How can a small protein cover a patch of aromatic and aliphatic side chains while accommodating the charged, largely acidic residues around it? That was the problem posed by this site on a nucleoside triphosphate pyrophosphohydrolase family protein from Sulfobacillus thermosulfidooxidans.

The target's sequence was: MNNPLAQHLLTFLRDISNVDPPCFLTPSVIARAVQADPQDVFDTLVALSDHGLVTQHFDIRCPCCSYLFPYPAPEIDQAVICPACHHTFPIAYDHLMVRFALVSASSPMTISDAYNAVQTFHARHGFPVATGTRDELLLRLALMQEELGEIASVVTKAPRGADHTGFTQADWEHLTEELTDLLYLWLGTAVHCGWTPEEISQKFHAVHHKNMGRAPRHTALQHPHSESE

The starting minibinder, 90 residues long, was: MLWKAFDEVDELSPEERREAVEKALEKVGDDDDEDEFIKGVLRALKDGDEERRISIVIYYFLKNKDDDDDDVYELLEEILDRIYDLLFKN

Co-folded model of the target and the binder:
């Protein structure tokens, strides 16, 4: 995105993202703030969204009472209930409002976000959700074993690849991708077994607590001053 | 010009705008999602709601950009030209 308007929009959105609470702004407010034609702002916001640099937020205006409320991923004709007046209505195009904000680099995906993304993928492609069948579990174990083999291949080849001192940047990128593929498969197995993000979190804490209770394997000294923090 | 219809509607008096939109709405069918989009835009134009009409166009663009259609801008131009014709041609 080397468009001067795009750089101006990103700078403006970055400047306002430092306030609390963060602001989602309408295209008209953005156009006034950067003193640009609304059509150029439309084109630029769409391009920034395609590049993953801004995110959009949808609101619905109730046709009965005009109350404006947020609604993620609205679909035309979807029935909704106004939280203010309790009127039930199908979404129409003229009920919709859109606002934009910068995608935050400091807003990492949580375990729950990642679980939900994998669950959506399973639902979209017709994979079983919460079935726990033996045959599906065996398939998933085989897929994870295959992925472990790909990880091992990267690691065993990398020491012989570059200057004999370690991984190249390309090796690190490849390893990171393969490790992420394994995480994706692991989350898919949890979805298949019907484990919830809450159950995963609780189990992780229990395992962590157990591991922190183990004695160190090394005889290296620890500095006592870190205990007074 | 993606926005020609909007610019020309903004030059009308509120009463001229309402009348033009009401006549245009009578010509739109109920056949598909494009017709619902056109009616949504026309209703926003009738109310003079610049923010809502922009939001509707953005939503429609985002809805259709990931489908098999490689030229969503061309699609929007055709639809906005149809809206222009509904408002200003008999």
């Amino acid at each position: 995105m080397n468009n001067p308007l795009a750089q101006h929009l990103l700078t403006f959105l970055r400047d306002i993202s430092n306030v609390d609470p963060p602001c989602f702004l309408t295209p008209s407010v953005i156009a006034r703030a950067v003193q640009a034609d609304p059509q150029d702002v439309f084109d630029t916001l769409v391009a920034l969204s395609d590049h993953g640099l801004v995110t959009q937020h949808f609101d619905i205006r109730c046709p009965c009472c005009s109350y404006l409320f947020p609604y993620p991923a609205p679909e035309i004709d979807q029935a909704v209930i106004c939280p203010a007046c309790h009127h039930t209505f199908p979404i129409a195009y003229d009920h919709l409002m859109v606002r934009f904000a910068l995608v935050s680099a400091s807003s990492p995906m949580t375990i729950s976000d990642a679980y939900n993304a994998v669950q959506t993928f399973h639902a979209r492609h017709g994979f079983p959700v919460a079935t726990g069948t033996r045959d599906e579990l065996l398939l998933r174990l085989a897929l994870m074993q295959e992925e472990l083999g790909e990880i091992a291949s990267v690691v065993t080849k990398a020491p012989r690849g570059a200057d004999h001192t370690g991984f190249t940047q390309a090796d690190w990128e490849h390893l990171t991708e393969e490790l992420t593929d394994l995480l994706y498969l692991w989350l898919g197995t949890a979805v298949h077994c019907g484990w919830t993000p809450e159950e995963i979190s609780q189990k992780f804490h229990a395992v962590h607590h157990k591991n922190m209770g183990r004695a160190p394997r090394h005889t290296a000294l620890q500095h006592p001053h870190s205990e007074s923090e | 010009m993606l926005w020609k219809a909007f610019d020309e509607v903004d030059e009308l008096s509120p009463e001229e705008r309402r009348e033009a939109v009401e006549k245009a709405l009578e010509k739109v069918g109920d056949d598909d999602d494009e017709d619902e989009f056109i009616k949504g835009v026309l209703r926003a134009l009738k109310d003079g709601d610049e923010e809502r009409r922009i939001s509707i166009v953005i939503y429609y663009f985002l809805k259709n950009k990931d489908d098999d259609d490689d030229d969503v801008y061309e699609l929007l131009e055709e639809i906005l030209d149809r809206i222009y014709d509904l408002l200003f041609k008999n």

Every structure and effect described here came from computation rather than measurement. Each variant was built on the running best, initially the starting design, and compared with it.

## Variant 1: E51W and Y59L

Together, E51W and Y59L were predicted to be severely damaging. The binder's E51 had hydrogen-bonded to target T26 and S28, while its Y59 had nestled among target F58, I76, Y93 and L96 and hydrogen-bonded to the P74 backbone. The variant could not be placed reliably, and either replacement may have been responsible.

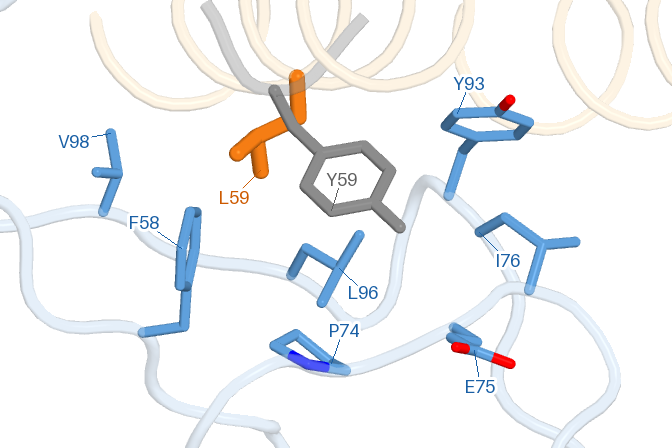
Y59L overlaid on the earlier pose, with the old side chain gray, the new one orange, and target residues including F58, I76 and Y93 blue. In every panel, a dashed line is a polar contact in that particular model; a bond that most other predictions lack is treated as absent in the text.

## Variant 2: W3Y

W3Y underperformed badly in silico. From a binder loop, the tryptophan had lain against target Q39 and F42, hydrogen-bonding to the glutamine. With tyrosine, no convincing binding mode emerged, suggesting that a smaller aromatic ring could not stand in for the indole.

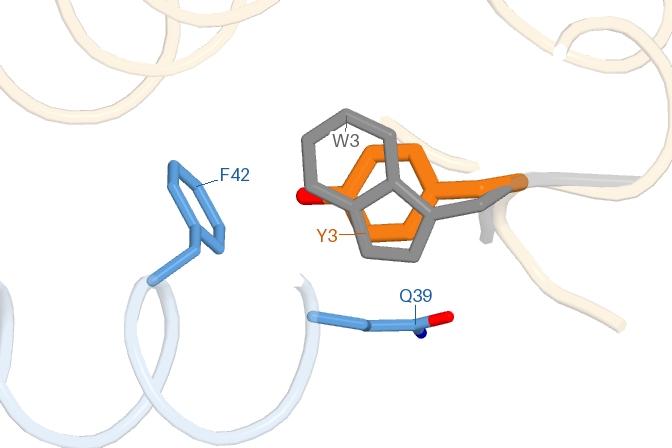
W3Y laid onto the earlier pose, beside target Q39 and F42.

## Variant 3: E51P

E51P was expected to reduce affinity sharply. Proline could not supply the glutamate's side-chain hydrogen bonds to target T26 and S28, and it may also have disturbed the binder's fourth helix, its main contact surface. The modelled complex was too uncertain to settle the cause.

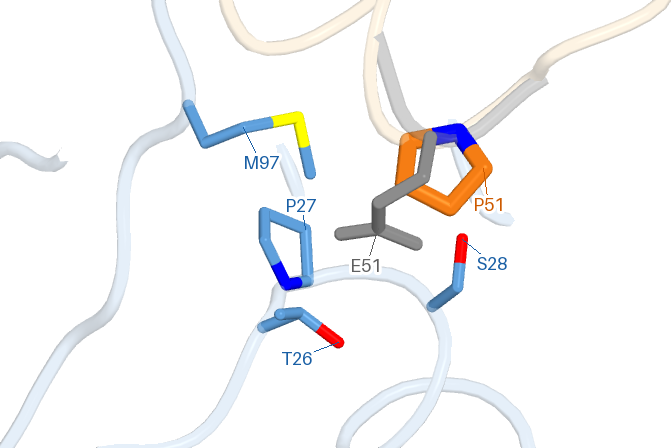
E51P on the earlier pose, near target T26, P27 and S28.

## Variant 4: I58V

I58V was predicted to be tolerated, with no real change. In the fourth helix, valine lost touch with target P27 but still met F42, V98 and F100, apparently preserving enough hydrophobic contact. The running best kept isoleucine.

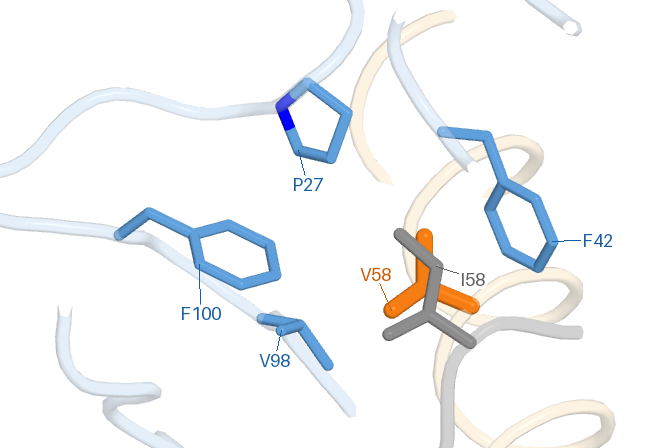
I58V with target P27, F42, V98 and F100.

## Variant 5: W3L and K65E

Combining W3L with K65E was expected to reduce affinity greatly. Leucine removed the indole that had bonded to target Q39, and glutamate reversed a loop charge that had paired with target D50. Both were plausible liabilities, but the variant had no dependable placement, and their effects were not separated.

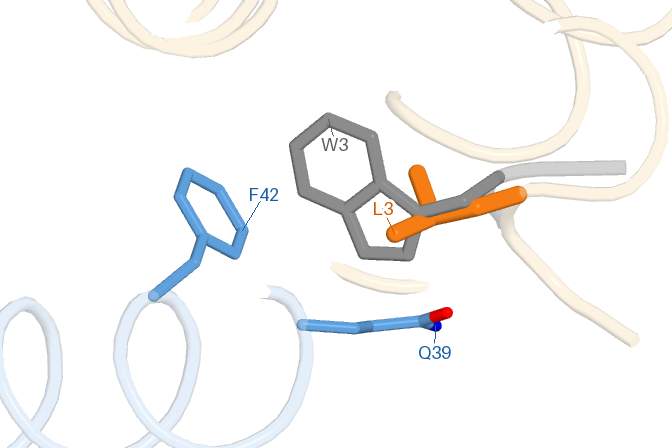
W3L superimposed on the earlier pose, by target Q39 and F42.

## Variant 6: Y60F

Y60F underperformed in silico. Both rings leaned from the fourth helix onto target Y93, so that contact did not explain the decline. Elsewhere, salt bridges formed, but binder I58 parted from target P27 and binder F61 from target F42, perhaps reflecting a less snug fit.

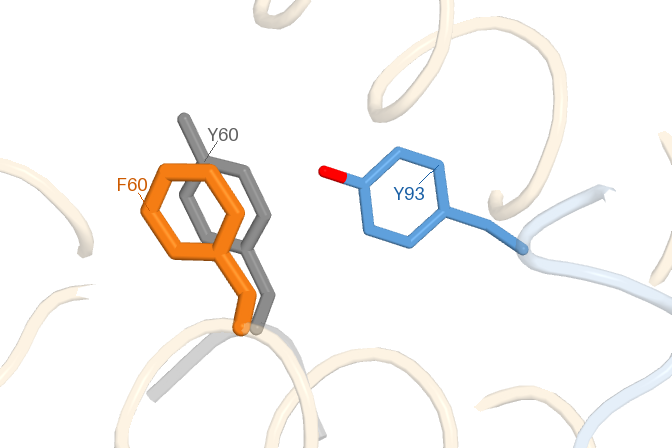
Y60F next to target Y93.

## Variant 7: I56R and L62S

The pair I56R and L62S was predicted to be highly damaging. Along the fourth helix, I56 had rested against target Y93 and D94, and L62 against target Q56. Trading these hydrophobic side chains for polar ones left no credible complex, though the fault could have lain with either.

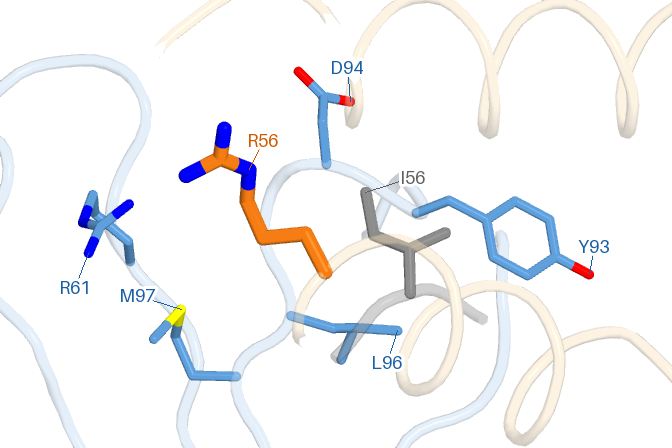
I56R overlaid on the earlier pose, among target R61, Y93 and D94.

## Variant 8: E36K

In silico, E36K underperformed by a wide margin. The glutamate, in the binder's third helix, had touched target Y93. With lysine the binder's position became uncertain, a loss that the old contact did little to explain. The starting design remained the running best.

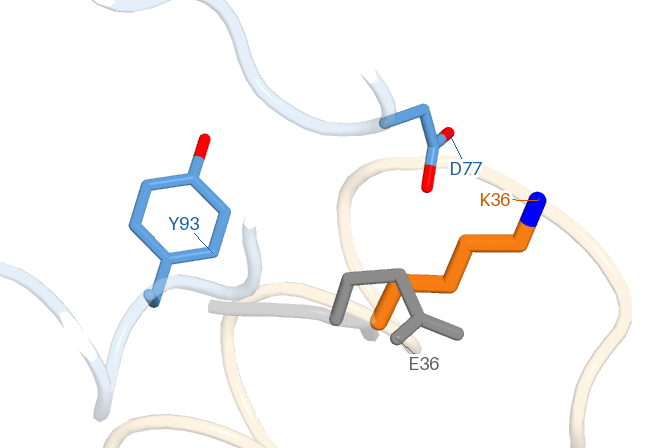
E36K on the earlier pose, with target D77 and Y93.

## Variant 9: I54W

I54W was expected to enhance affinity greatly. From the fourth helix, isoleucine had reached only target P27, whereas tryptophan spread across P27, S28, P38, V41 and F42. The broad indole probably covered hydrophobic surface that had been left open. A salt bridge also appeared between binder E50 and target R32. This variant became the running best.

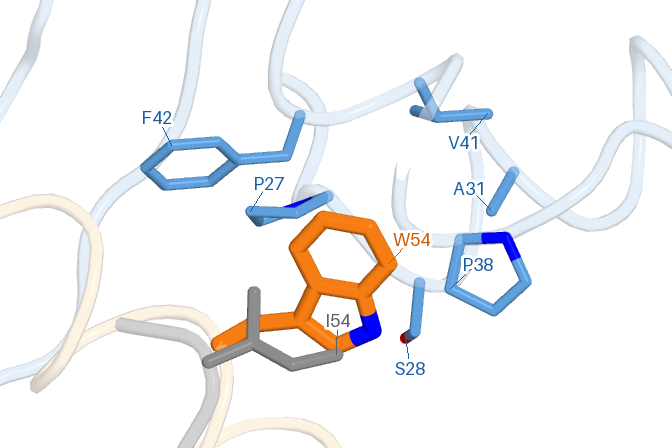
I54W amid target P27, S28, P38, V41 and F42.

## Variant 10: E36K and I58M

Adding E36K and I58M was predicted to be advantageous. Lysine kept the contact with target Y93 and formed a salt bridge with D77. Flexible methionine gave up target P27 but reached L45 and V46 while retaining F42, V98 and F100.

Why had E36K fared so differently before? Perhaps a binder anchored by W54 could accommodate it, or perhaps methionine outweighed its cost. Neither replacement could take the credit alone, and both were carried into the new running best.

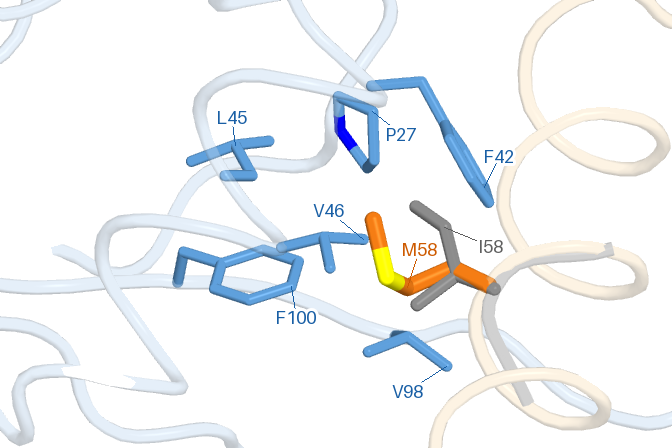
I58M with target F42, L45, V46, V98 and F100.

## Variant 11: E51D

E51D performed about level with the running best in silico. The shorter acid kept the hydrogen bond to target T26, added one to S28 and paired with R32. These extra polar contacts brought no clear benefit, possibly because they competed with water, and glutamate stayed.

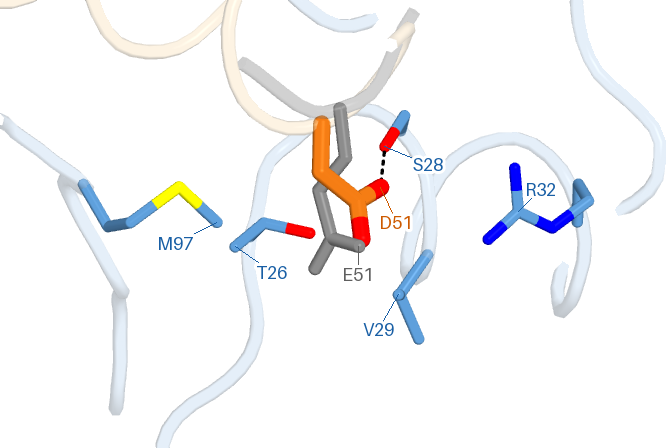
E51D near target T26, S28 and R32.

## Variant 12: M1S and E51D

M1S with E51D was predicted to be neutral. Neither methionine nor serine at the binder's first position engaged the target consistently, and aspartate repeated its interactions with target T26, S28 and R32. Neither replacement was kept.

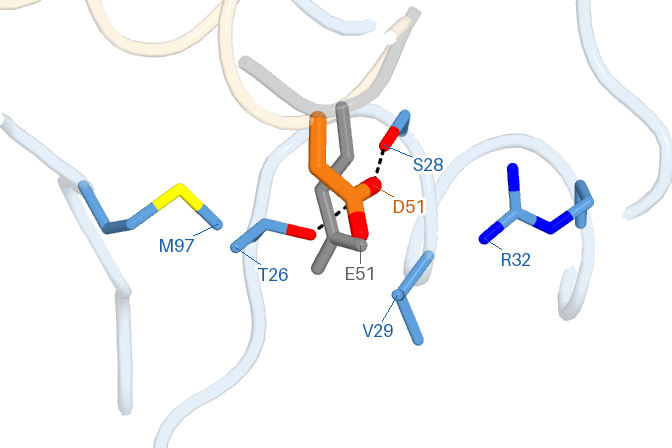
E51D in the double variant, with target T26, S28, R32 and M97.

## Variant 13: G40A

G40A left the expected affinity essentially unchanged. Glycine in the third helix had only grazed target Y93 and D94, and alanine's methyl group settled against Y93. Some contact with target D94 and V98 was lost elsewhere, perhaps offsetting that gain. Glycine was retained.

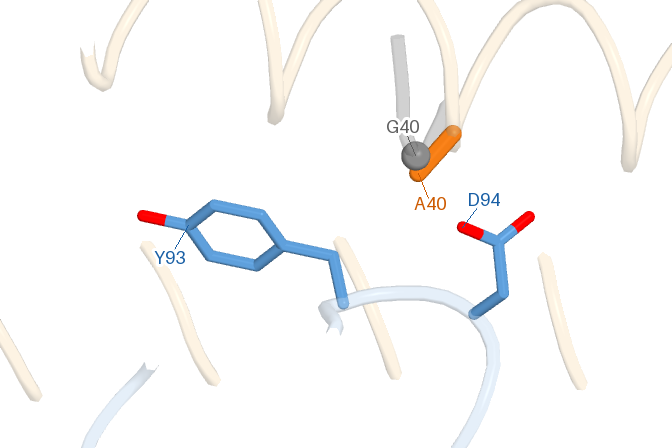
G40A beside target Y93 and D94.

## Variant 14: E51S

E51S was predicted to be damaging. Serine hydrogen-bonded to target T26 and S28 but no longer reached M97. Since aspartate had been tolerated, hydrogen bonding alone seemed insufficient: the negative charge, the contact with target M97, or both probably mattered.

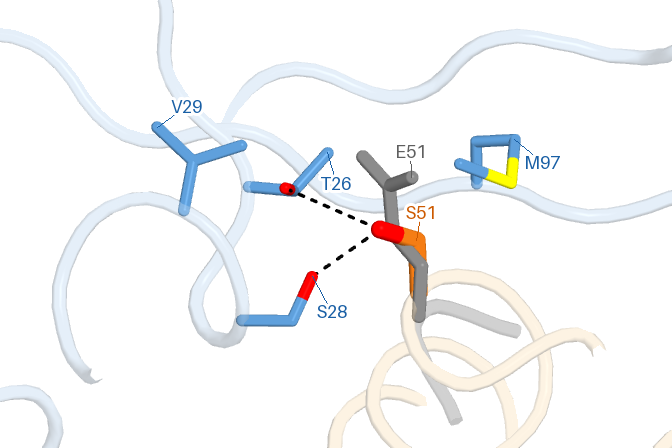
E51S with target T26, S28 and M97.

## Variant 15: K36P

K36P underperformed the running best in silico. Proline still touched target Y93, but the salt bridge to D77 vanished, and binder D33 lost its hold on target Y93. The missing charge and a distorted third helix were both plausible causes.

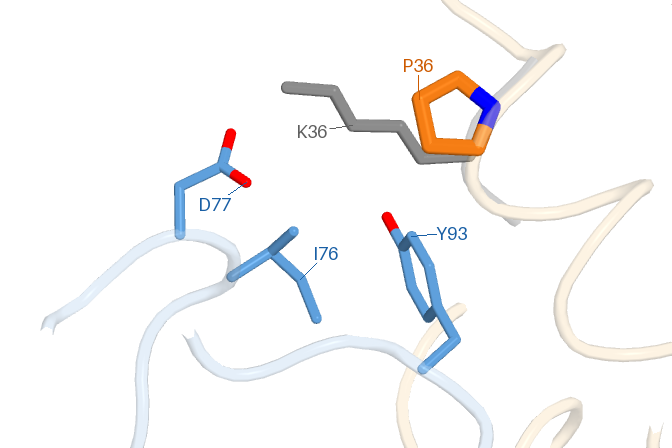
K36P near target I76, D77 and Y93.

## The overall best

Variant 10, carrying E36K, I54W and I58M, was the overall best and far outperformed the starting design in silico.

Its sequence was: MLWKAFDEVDELSPEERREAVEKALEKVGDDDDEDKFIKGVLRALKDGDEERRWSIVMYYFLKNKDDDDDDVYELLEEILDRIYDLLFKN

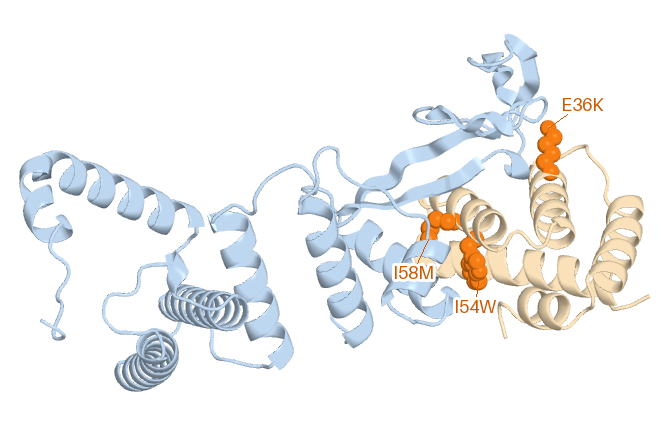
The final complex, with the target pale blue, the binder pale orange, and the E36K, I54W and I58M side chains as orange spheres.

So what did this target want? The predictions favored a helix presenting large hydrophobic side chains around target F42: above all tryptophan at binder position 54, alongside V57, F61 and a nonpolar residue at 58, with the loop's W3 close by. A second binder cluster, including F37, I56, Y59 and Y60, surrounded target Y93. At the polar margins, the predictions favored an acid at binder position 51 and accepted lysines at 65 and 36 opposite target D50 and D77, although lysine at 36 succeeded only in company with W54 and M58.

They argued against shrinking the binder's W3, removing the hydroxyl from its Y60, giving up the acid at 51, or putting proline at 36 or 51. The warnings about replacing binder I56, Y59, L62 and K65 were less certain, because each came from a double replacement.